Biochemist: This site on the PH domain of human beta-1-syntrophin puts aromatic and aliphatic side chains beside a cluster of charges. How does an antibody Fv cover the greasy surface while giving those charges partners?

The target is: EIRHLGWLAEKVPGESKKQWKPALVVLTEKDLLIYDSMPRRKEAWFSPVHTYPLLATRLVHSGPGKGSPQAGVDLSFATRTGTRQGIETHLFRAETSRDLSHWTRSIVQGCH

The starting Fv is: VH: QVQLVQSGAEVKKPGSSVKVSCKASGGSKTLNYFSWVRQAPGQGLEYLGYINPILDITRYNQKFKGRVTITADKSTSTAYMELSSLRSEDTAVYYCAREELHLRRRKMGEYWGQGTMVTVSS VL: DVVMTQSPLSLPVTLGQPASISCRSSQSLVDSNGNSFLYWFQQRPGQSPRRLIYKVSTLDSGVPDRFSGSGSGTDFTLKISRVEAEDVGVYYCMQDTHDPATFGQGTKLEIK

The predicted pose of the binder on its target:
């Protein structure tokens, strides 16, 4: 089942500039699923561009959340996932401090 | 187990509107679509459109030229289909179907309502 | 709109014998990713439709393996290896590669 779903900006790895692209992110009970666009077909939901198992994923950075005096200054968070090819770090940016708090709290709960 | 229960049969005059409801009991928290299909007496199936209420996405068969409106109420797990400017050829059984996307299992669950007969007559 | 043409429209079959239903589309159902969104539905007398097969050949949950689907491009086939009494009903193909989704006219399967 889905715990949270929404658009985030994801930092593009290996680019010469700090480019961010939209990503539709789905948090399930066991996985963080990444889509590079809205699936047009129902079956396309089964083919995310990335799957990050929560058992192998940790939150390693989070900007200040809702209620902090510095809320909104840094809306990013980062995950670190162990894969067969090594450790991957992924940087995301939410639109609001409320969204940031929701994403980071939900991810931490799912990693347990 | 999901059950879809549709509103009861309706008799309408040409030019009026009908709104059919489709309530899902036991609905899951997964991505889902409500689709509407109709079947005129003795005829085949015709697709009307769908709504994904989680993403707030709606798609319509353009044959109906804006006469169909599909909506959903997430708090009651109920989808609605409204067809306006009714004509005699709109006489049909109207079905709702719910598809549940189980992303972890990579499966689609499919459930159908019992159908709602809409009769359009003078 | 894509026209889906089924053949035959009426199919009397002896119990225990195979049955085959053809479905032809007026346009190719292959999308840019190589997938074809061709479905088969069964409607038993007095009942709502039931999906049997999606994406040409994948059986839905609970559908007996005597049902199979095949085809590509514009020509598709539903086969029942051994017809049983509960298979009586009308069978529809449907395409969802092109908007709007469209159904074939139906094939009425009856026991001789």
């Amino acid at each position: 089942e889905i715990r949270h779903l929404g658009w985030l900006a994801e930092k593009v790895p290996g680019e010469s500039k700090k480019q961010w692209k939209p990503a539709l992110v789905v948090l399930t009970e066991k996985d963080l699923l990444i889509y590079d666009s809205m699936p047009r077909r129902k079956e396309a939901w089964f083919s995310p561009v990335h799957t990050y198992p929560l058992l192998a994923t940790r939150l390693v950075h989070s900007g200040p959340g809702k209620g902090s005096p510095q809320a909104g200054v840094d809306l990013s968070f980062a995950t670190r996932t162990g894969t067969r090819q090594g450790i991957e770090t992924h940087l995301f940016r939410a639109e609001t401090s409320r969204d940031l708090s929701h994403w980071t709290r939900s991810i931490v709960q799912g990693c347990h | 187990q999901v059950q879809l229960v549709q509103s009861g049969a309706e008799v309408k005059k040409p030019g009026s509107s009908v709104k059919v409801s489709c309530k899902a009991s036991g609905g899951s928290k997964t991505l889902n679509y409500f689709s509407w299909v109709r079947q005129a007496p003795g005829q085949g199936l015709e697709y009307l459109g769908y709504i994904n209420p989680i993403l707030d996405i709606t798609r319509y068969n353009q044959k109906f030229k804006g006469r169909v409106t599909i909506t959903a109420d997430k708090s009651t797990s109920t989808a609605y289909m409204e067809l306006s400017s009714l004509r005699s050829e709109d006489t049909a059984v109207y079905y709702c179907a719910r598809e549940e996307l189980h992303l972890r299992r990579r499966k689609m669950g499919e459930y159908w309502g019992q159908g709602t007969m809409v009769t359009v007559s003078s | 709109d894509v026209v889906m043409t089924q053949s035959p429209l009426s199919l009397p079959v002896t119990l225990g014998q195979p049955a085959s239903i053809s479905c032809r589309s007026s346009q190719s159902l292959v999308d840019s990713n190589g997938n074809s969104f061709l479905y088969w539905f069964q409607q038993r007398p007095g009942q709502s439709p039931r999906r049997l097969i999606y994406k040409v050949s994948t059986l839905d949950s609970g559908v007996p393996d005597r049902f199979s689907g095949s085809g590509s491009g514009t020509d598709f086939t539903l086969k029942i290896s051994r017809v049983e009494a509960e298979d009586v009903g009308v069978y529809y193909c449907m395409q969802d590669t092109h908007d709007p989704a469209t159904f074939g006219q139906g094939t009425k399967l009856e026991i001789k």

Structural biologist: We can compare each mutant with the baseline, the best design so far. All structures and rankings here are predictions, with no measurements behind them. Binder residues carry HC or LC for heavy or light chain, and the rest are the target's. Numbering is sequential along each chain.

Biochemist: What does HC L31I with LC F37L/A101H do?

Structural biologist: HC L31 rests on I2 and W45, LC F37 on R41 and E43, and LC A101 has no stable partner. The mutant ranks about level, so the baseline stays. It docks differently, with HC I31 on H4, LC L37 on T96 and LC H101 hydrogen-bonded to R98, which says little about the original site.

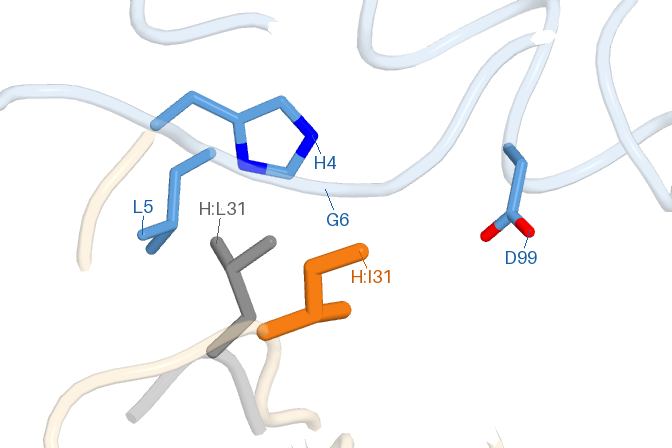
HC L31I near H4, L5 and G6, with the old binder overlaid on the new pose (old side chain gray, new orange, target residues blue). In every panel, a dashed line is a polar contact in that particular model; only those that persist from model to model count as bonds in the text.

Biochemist: And HC F34Y?

Structural biologist: HC F34 makes no lasting target contact. This probably ranks lower and is dropped. The tyrosine finds no partner either, while salt bridges rearrange and HC L55 leaves M38, so any effect is presumably indirect.

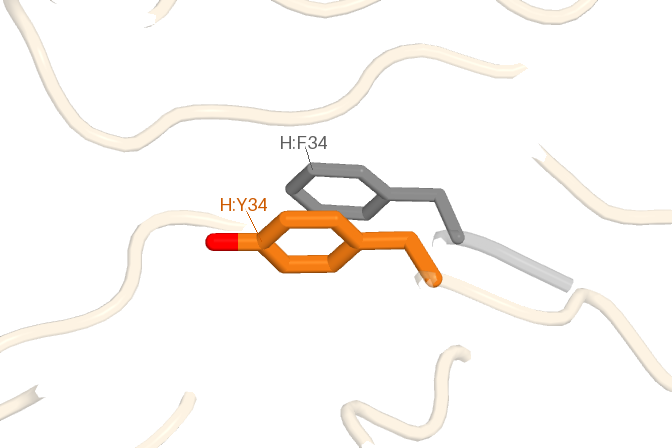
HC F34Y, with no target residue near enough to draw.

Biochemist: What about HC R106Q?

Structural biologist: This CDR-H3 arginine lies against F46 and hydrogen-bonds to its backbone. The rank hardly moves, and the baseline stands. Glutamine makes both contacts too, suggesting that they need no positive charge.

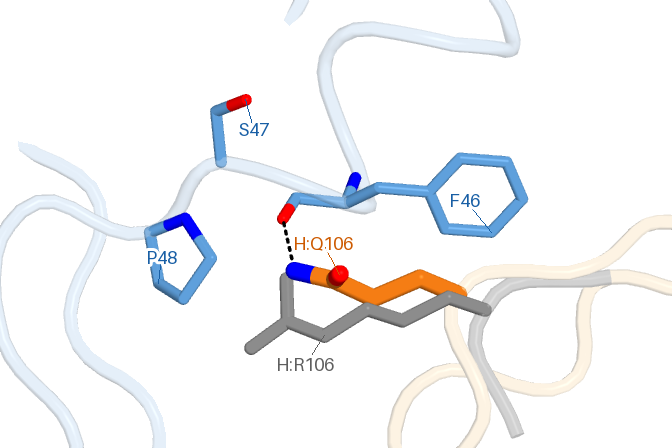
HC R106Q beside F46, S47 and P48.

Biochemist: How does HC S28Y/K29L/L103W with LC D96Q fare?

Structural biologist: HC S28 and HC K29 graze the target's N-terminus, HC L103 nestles against L33, W45 and F46, and LC D96 holds R41 by a salt bridge and a backbone hydrogen bond. The mutant ranks far lower and is discarded. No reliable pose emerges. Tryptophan may be too bulky for the leucine's place, but that substitution isn't isolated.

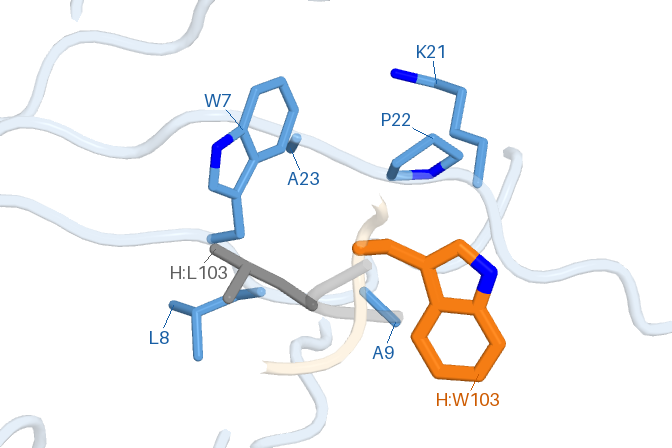
HC L103W near W7, L8 and P22, with the old binder overlaid on the new pose.

Biochemist: And HC L31I alone?

Structural biologist: That CDR-H1 leucine touches I2 and W45. This mutant ranks higher and becomes the baseline. Isoleucine keeps both contacts, while HC Y33 gains packing on W45, HC I54 on L5 and HC L55 on L24, though LC D96 loses its salt bridge. In this pose, the beta-branched shape may help neighbouring residues settle onto the hydrophobic patch.

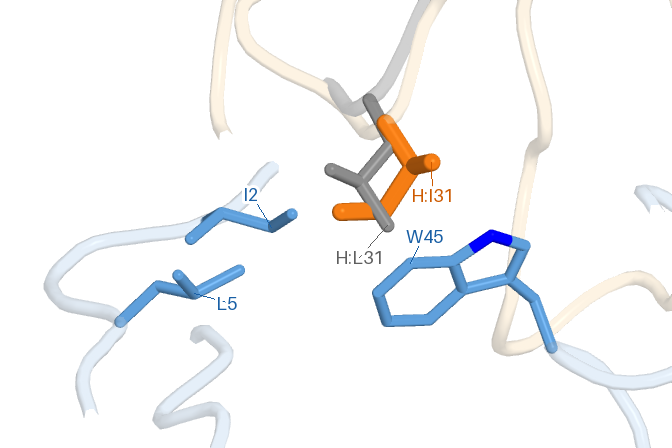
HC L31I with I2, L5 and W45.

Biochemist: What happens with HC N52L/R106Q and LC S32E?

Structural biologist: HC N52 brushes W45, HC R106 holds F46, and LC S32 has no regular contact. The combination ranks higher, so all three carry forward. HC L52 lightly touches M38 and W45, HC Q106 preserves the F46 contacts, and LC E32 remains unpaired. Leucine may suit the greasy surroundings, but these contacts don't clearly explain the gain.

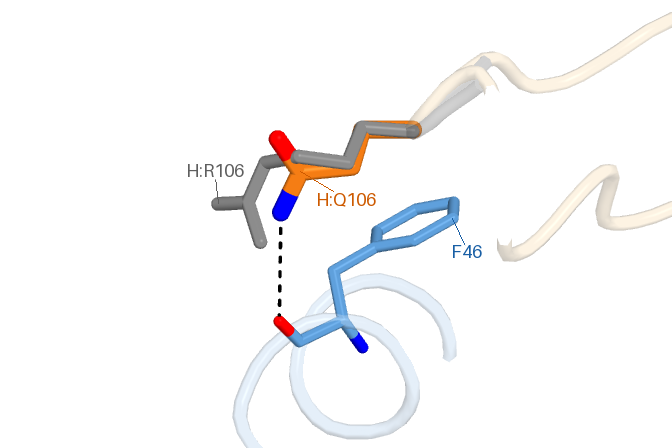
HC R106Q against F46.

Biochemist: How about HC I31F/E99Y with LC D96N?

Structural biologist: HC I31 covers I2 and W45, HC E99 forms a salt bridge with K42, and the LC D96 backbone bonds to R41. It's roughly a tie, leaving the baseline unchanged. HC F31 adds L5, HC Y99 lies along K42 without the charge pair, and LC N96 keeps the backbone bond. Packing by CDR-H2 on L5 and L24 is lost, so gains and losses may cancel.

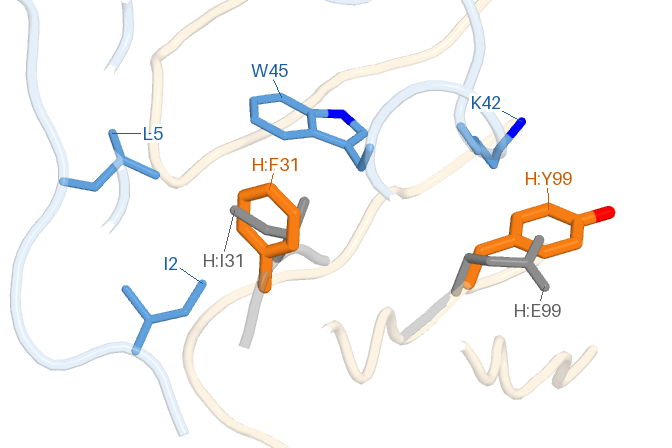
HC I31F/E99Y among I2, L5, K42 and W45.

Biochemist: And HC L101Y/H102L/L103R/Q106L, in CDR-H3?

Structural biologist: Both leucines press on W45 and F46, HC H102 skims F46, and HC Q106 bonds to its backbone. This ranks far lower and is set aside. No pose is trustworthy. Putting arginine on a hydrophobic surface is plausibly costly, though any of the four could contribute.

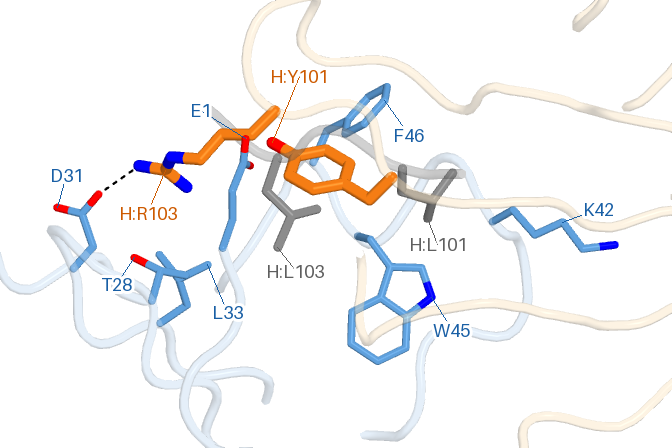
HC L101Y/L103R near L33, K42, W45 and F46.

Biochemist: What comes of HC Q106E with LC F37L/D96E?

Structural biologist: HC Q106 bonds to F46, LC F37 spans R41 and E43, and LC D96 offers R41 its backbone. The ranking is about the same, so none is kept. LC E96 gains a salt bridge with K42, but HC E106 loses the hydrogen bond and LC L37 leaves E43, perhaps an even trade. Charged glutamate cannot donate a side-chain hydrogen bond as glutamine does.

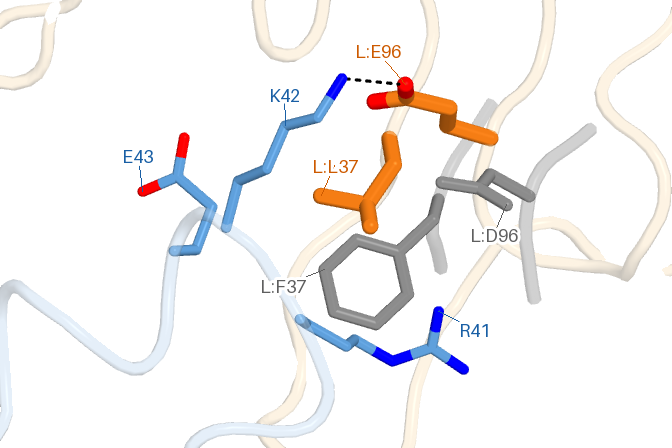
LC F37L/D96E beside R41, K42 and E43.

Biochemist: What does HC Y33D do?

Structural biologist: The tyrosine lies against K42 and W45 and hydrogen-bonds to W45. The mutant ranks far lower, so tyrosine stays. Aspartate only grazes K42, while HC L55 loses W45 and HC L101 loses F46. A short carboxylate apparently cannot replace the ring's packing, even beside a lysine.

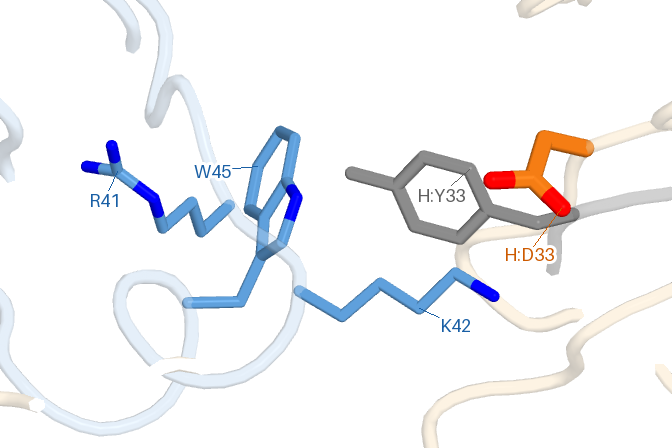
HC Y33D with R41, K42 and W45.

Biochemist: And HC Y33F/H102F/Q106G with LC V56T?

Structural biologist: HC Y33 bonds to W45 and HC Q106 to F46, HC H102 brushes F46, and LC V56 has no consistent contact. This ranks lower and isn't adopted. HC F33 still packs but lacks the bonding hydroxyl, HC F102 and HC G106 make only glancing contacts, and LC T56 stays unengaged. Either missing hydrogen bond could matter.

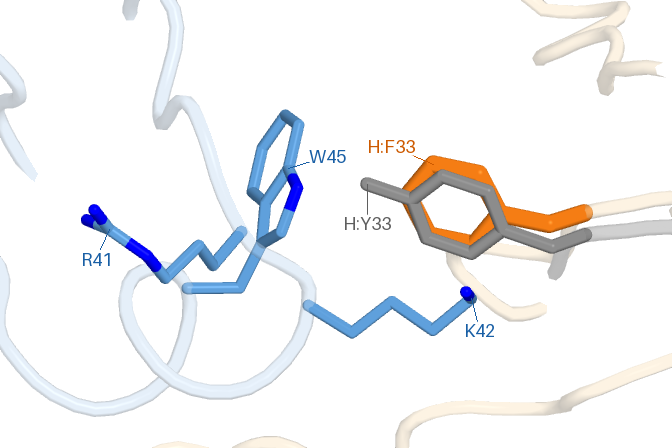
HC Y33F with R41, K42 and W45.

Biochemist: What about HC K29R/I57T with LC S36N?

Structural biologist: HC K29 touches E1 and pairs backbones with I2, HC I57 meets M38, and LC S36 lacks a stable contact. The rank is essentially unchanged, as is the baseline. HC R29 adds hydrogen bonds to the I2 and R3 backbones, HC T57 retains M38, and LC N36 stays free. HC R59 comes near R40, and that repulsion may offset the additions.

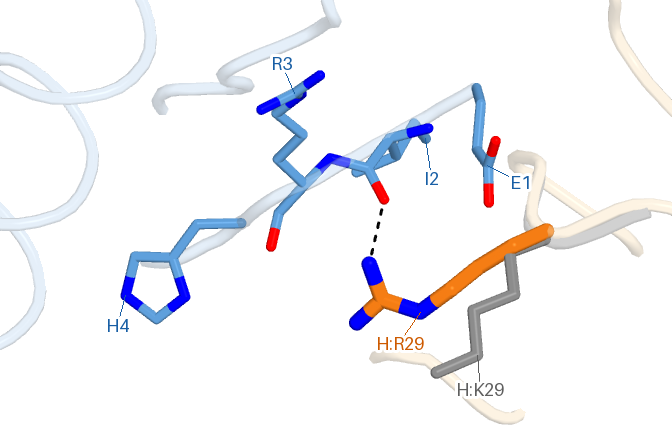
HC K29R alongside E1, I2, R3 and H4.

Biochemist: How does HC I31L/I57V/H102F with LC F37L compare?

Structural biologist: HC I31 contacts I2 and W45, HC I57 meets M38, HC H102 skims F46, and LC F37 covers R41 and E43. It ranks lower, and the baseline holds. Each replacement keeps those partners, but HC I54 leaves L5 and HC Q106 loses its hydrogen bond. That fits a preference for isoleucine over leucine at HC 31, without isolating it.

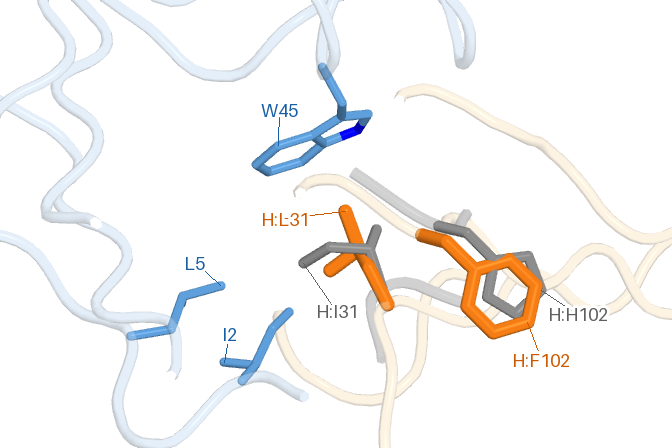
HC I31L/H102F with I2, L5 and W45.

Biochemist: And LC F37L by itself?

Structural biologist: The ring sits over R41 and E43. This ranks about level and isn't retained. Leucine keeps only E43, while LC E32 pairs with R41, so the ring seems dispensable.

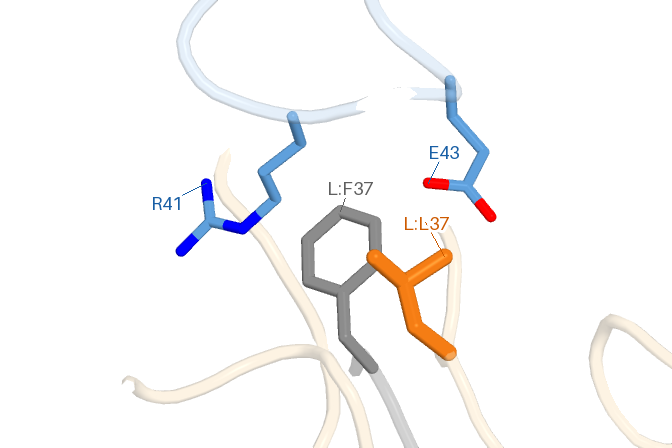
LC F37L beside R41 and E43.

Biochemist: What of HC H102N/R105T with LC F37L/D96E?

Structural biologist: HC H102 grazes F46, HC R105 has no steady partner, LC F37 covers R41 and E43, and the LC D96 backbone bonds to R41. Ranking slightly higher, this becomes the baseline. LC E96 forms a salt bridge with K42, LC E32 forms one with R41, and LC L37 rests on R41. HC N102 and HC T105 add no contacts, and HC Q106 loses its hydrogen bond. Charge pairing may help, but the same LC substitutions only tied alongside HC Q106E, so credit is uncertain.

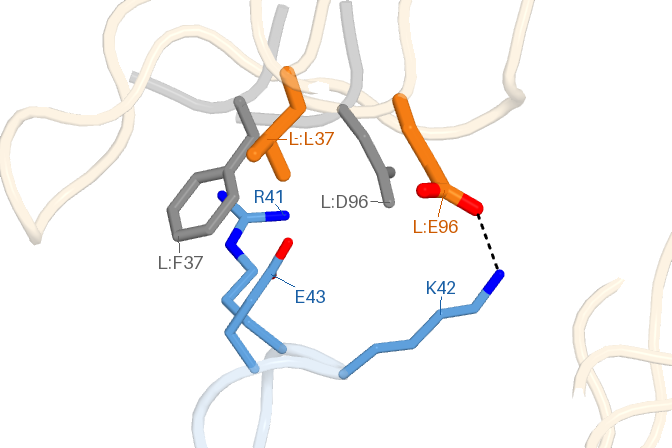
LC F37L/D96E with R41, K42 and E43.

Biochemist: And HC K29S/I31L/L101I with LC E32S?

Structural biologist: HC K29 pairs backbones with I2, HC I31 touches I2 and W45, HC L101 touches K42, W45 and F46, and LC E32 pairs with R41. The mutant ranks lower and is left behind. HC L31 and HC I101 keep their partners, but both serines disengage and LC D31 also loses R41. Lost charge pairing and altered packing may share the blame.

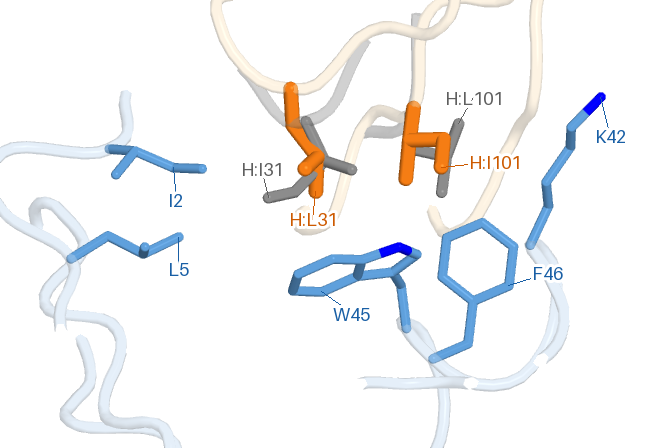
HC I31L/L101I among I2, L5, K42, W45 and F46.

Biochemist: Which design comes out on top?

Structural biologist: The one carrying HC I31, HC L52, HC N102, HC T105 and HC Q106 with LC E32, LC L37 and LC E96. It ranks far higher than the start, with moderate confidence in its predicted interface.

Its sequence is: VH: QVQLVQSGAEVKKPGSSVKVSCKASGGSKTINYFSWVRQAPGQGLEYLGYILPILDITRYNQKFKGRVTITADKSTSTAYMELSSLRSEDTAVYYCAREELNLRTQKMGEYWGQGTMVTVSS VL: DVVMTQSPLSLPVTLGQPASISCRSSQSLVDENGNSLLYWFQQRPGQSPRRLIYKVSTLDSGVPDRFSGSGSGTDFTLKISRVEAEDVGVYYCMQETHDPATFGQGTKLEIK

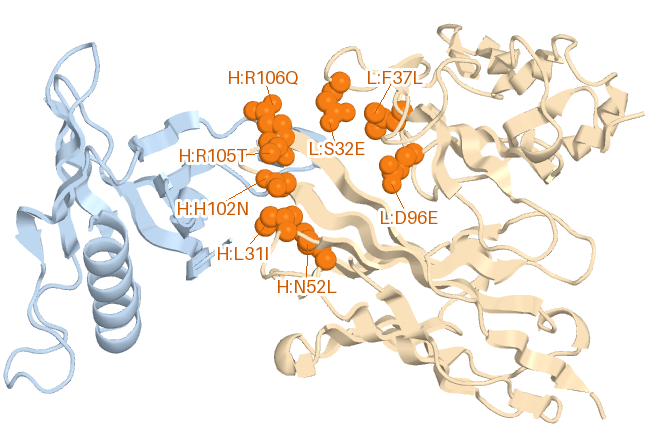
The final complex, with the target pale blue, the binder pale orange and side chains that differ from the start as orange spheres.

Biochemist: So what does this target want from a binder?

Structural biologist: The predictions favor hydrophobic cover for W45 and F46: tyrosine at HC 33 for its ring and hydroxyl, isoleucine at HC 31, and leucines at HC 101 and HC 103, though those two change only in combinations. Aliphatic HC I54, HC L55 and HC I57 extend that cover across I2, L5, L24 and M38.

At the charged edge they favor acids, with HC E99 and LC E96 facing K42, and LC D31 and LC E32 facing R41, although an extra salt bridge doesn't guarantee a higher rank. LC 37 accepts phenylalanine or leucine, and HC 106 arginine or glutamine. The predictions argue against aspartate at HC 33 and, less certainly, against bulky or charged replacements for the CDR-H3 leucines.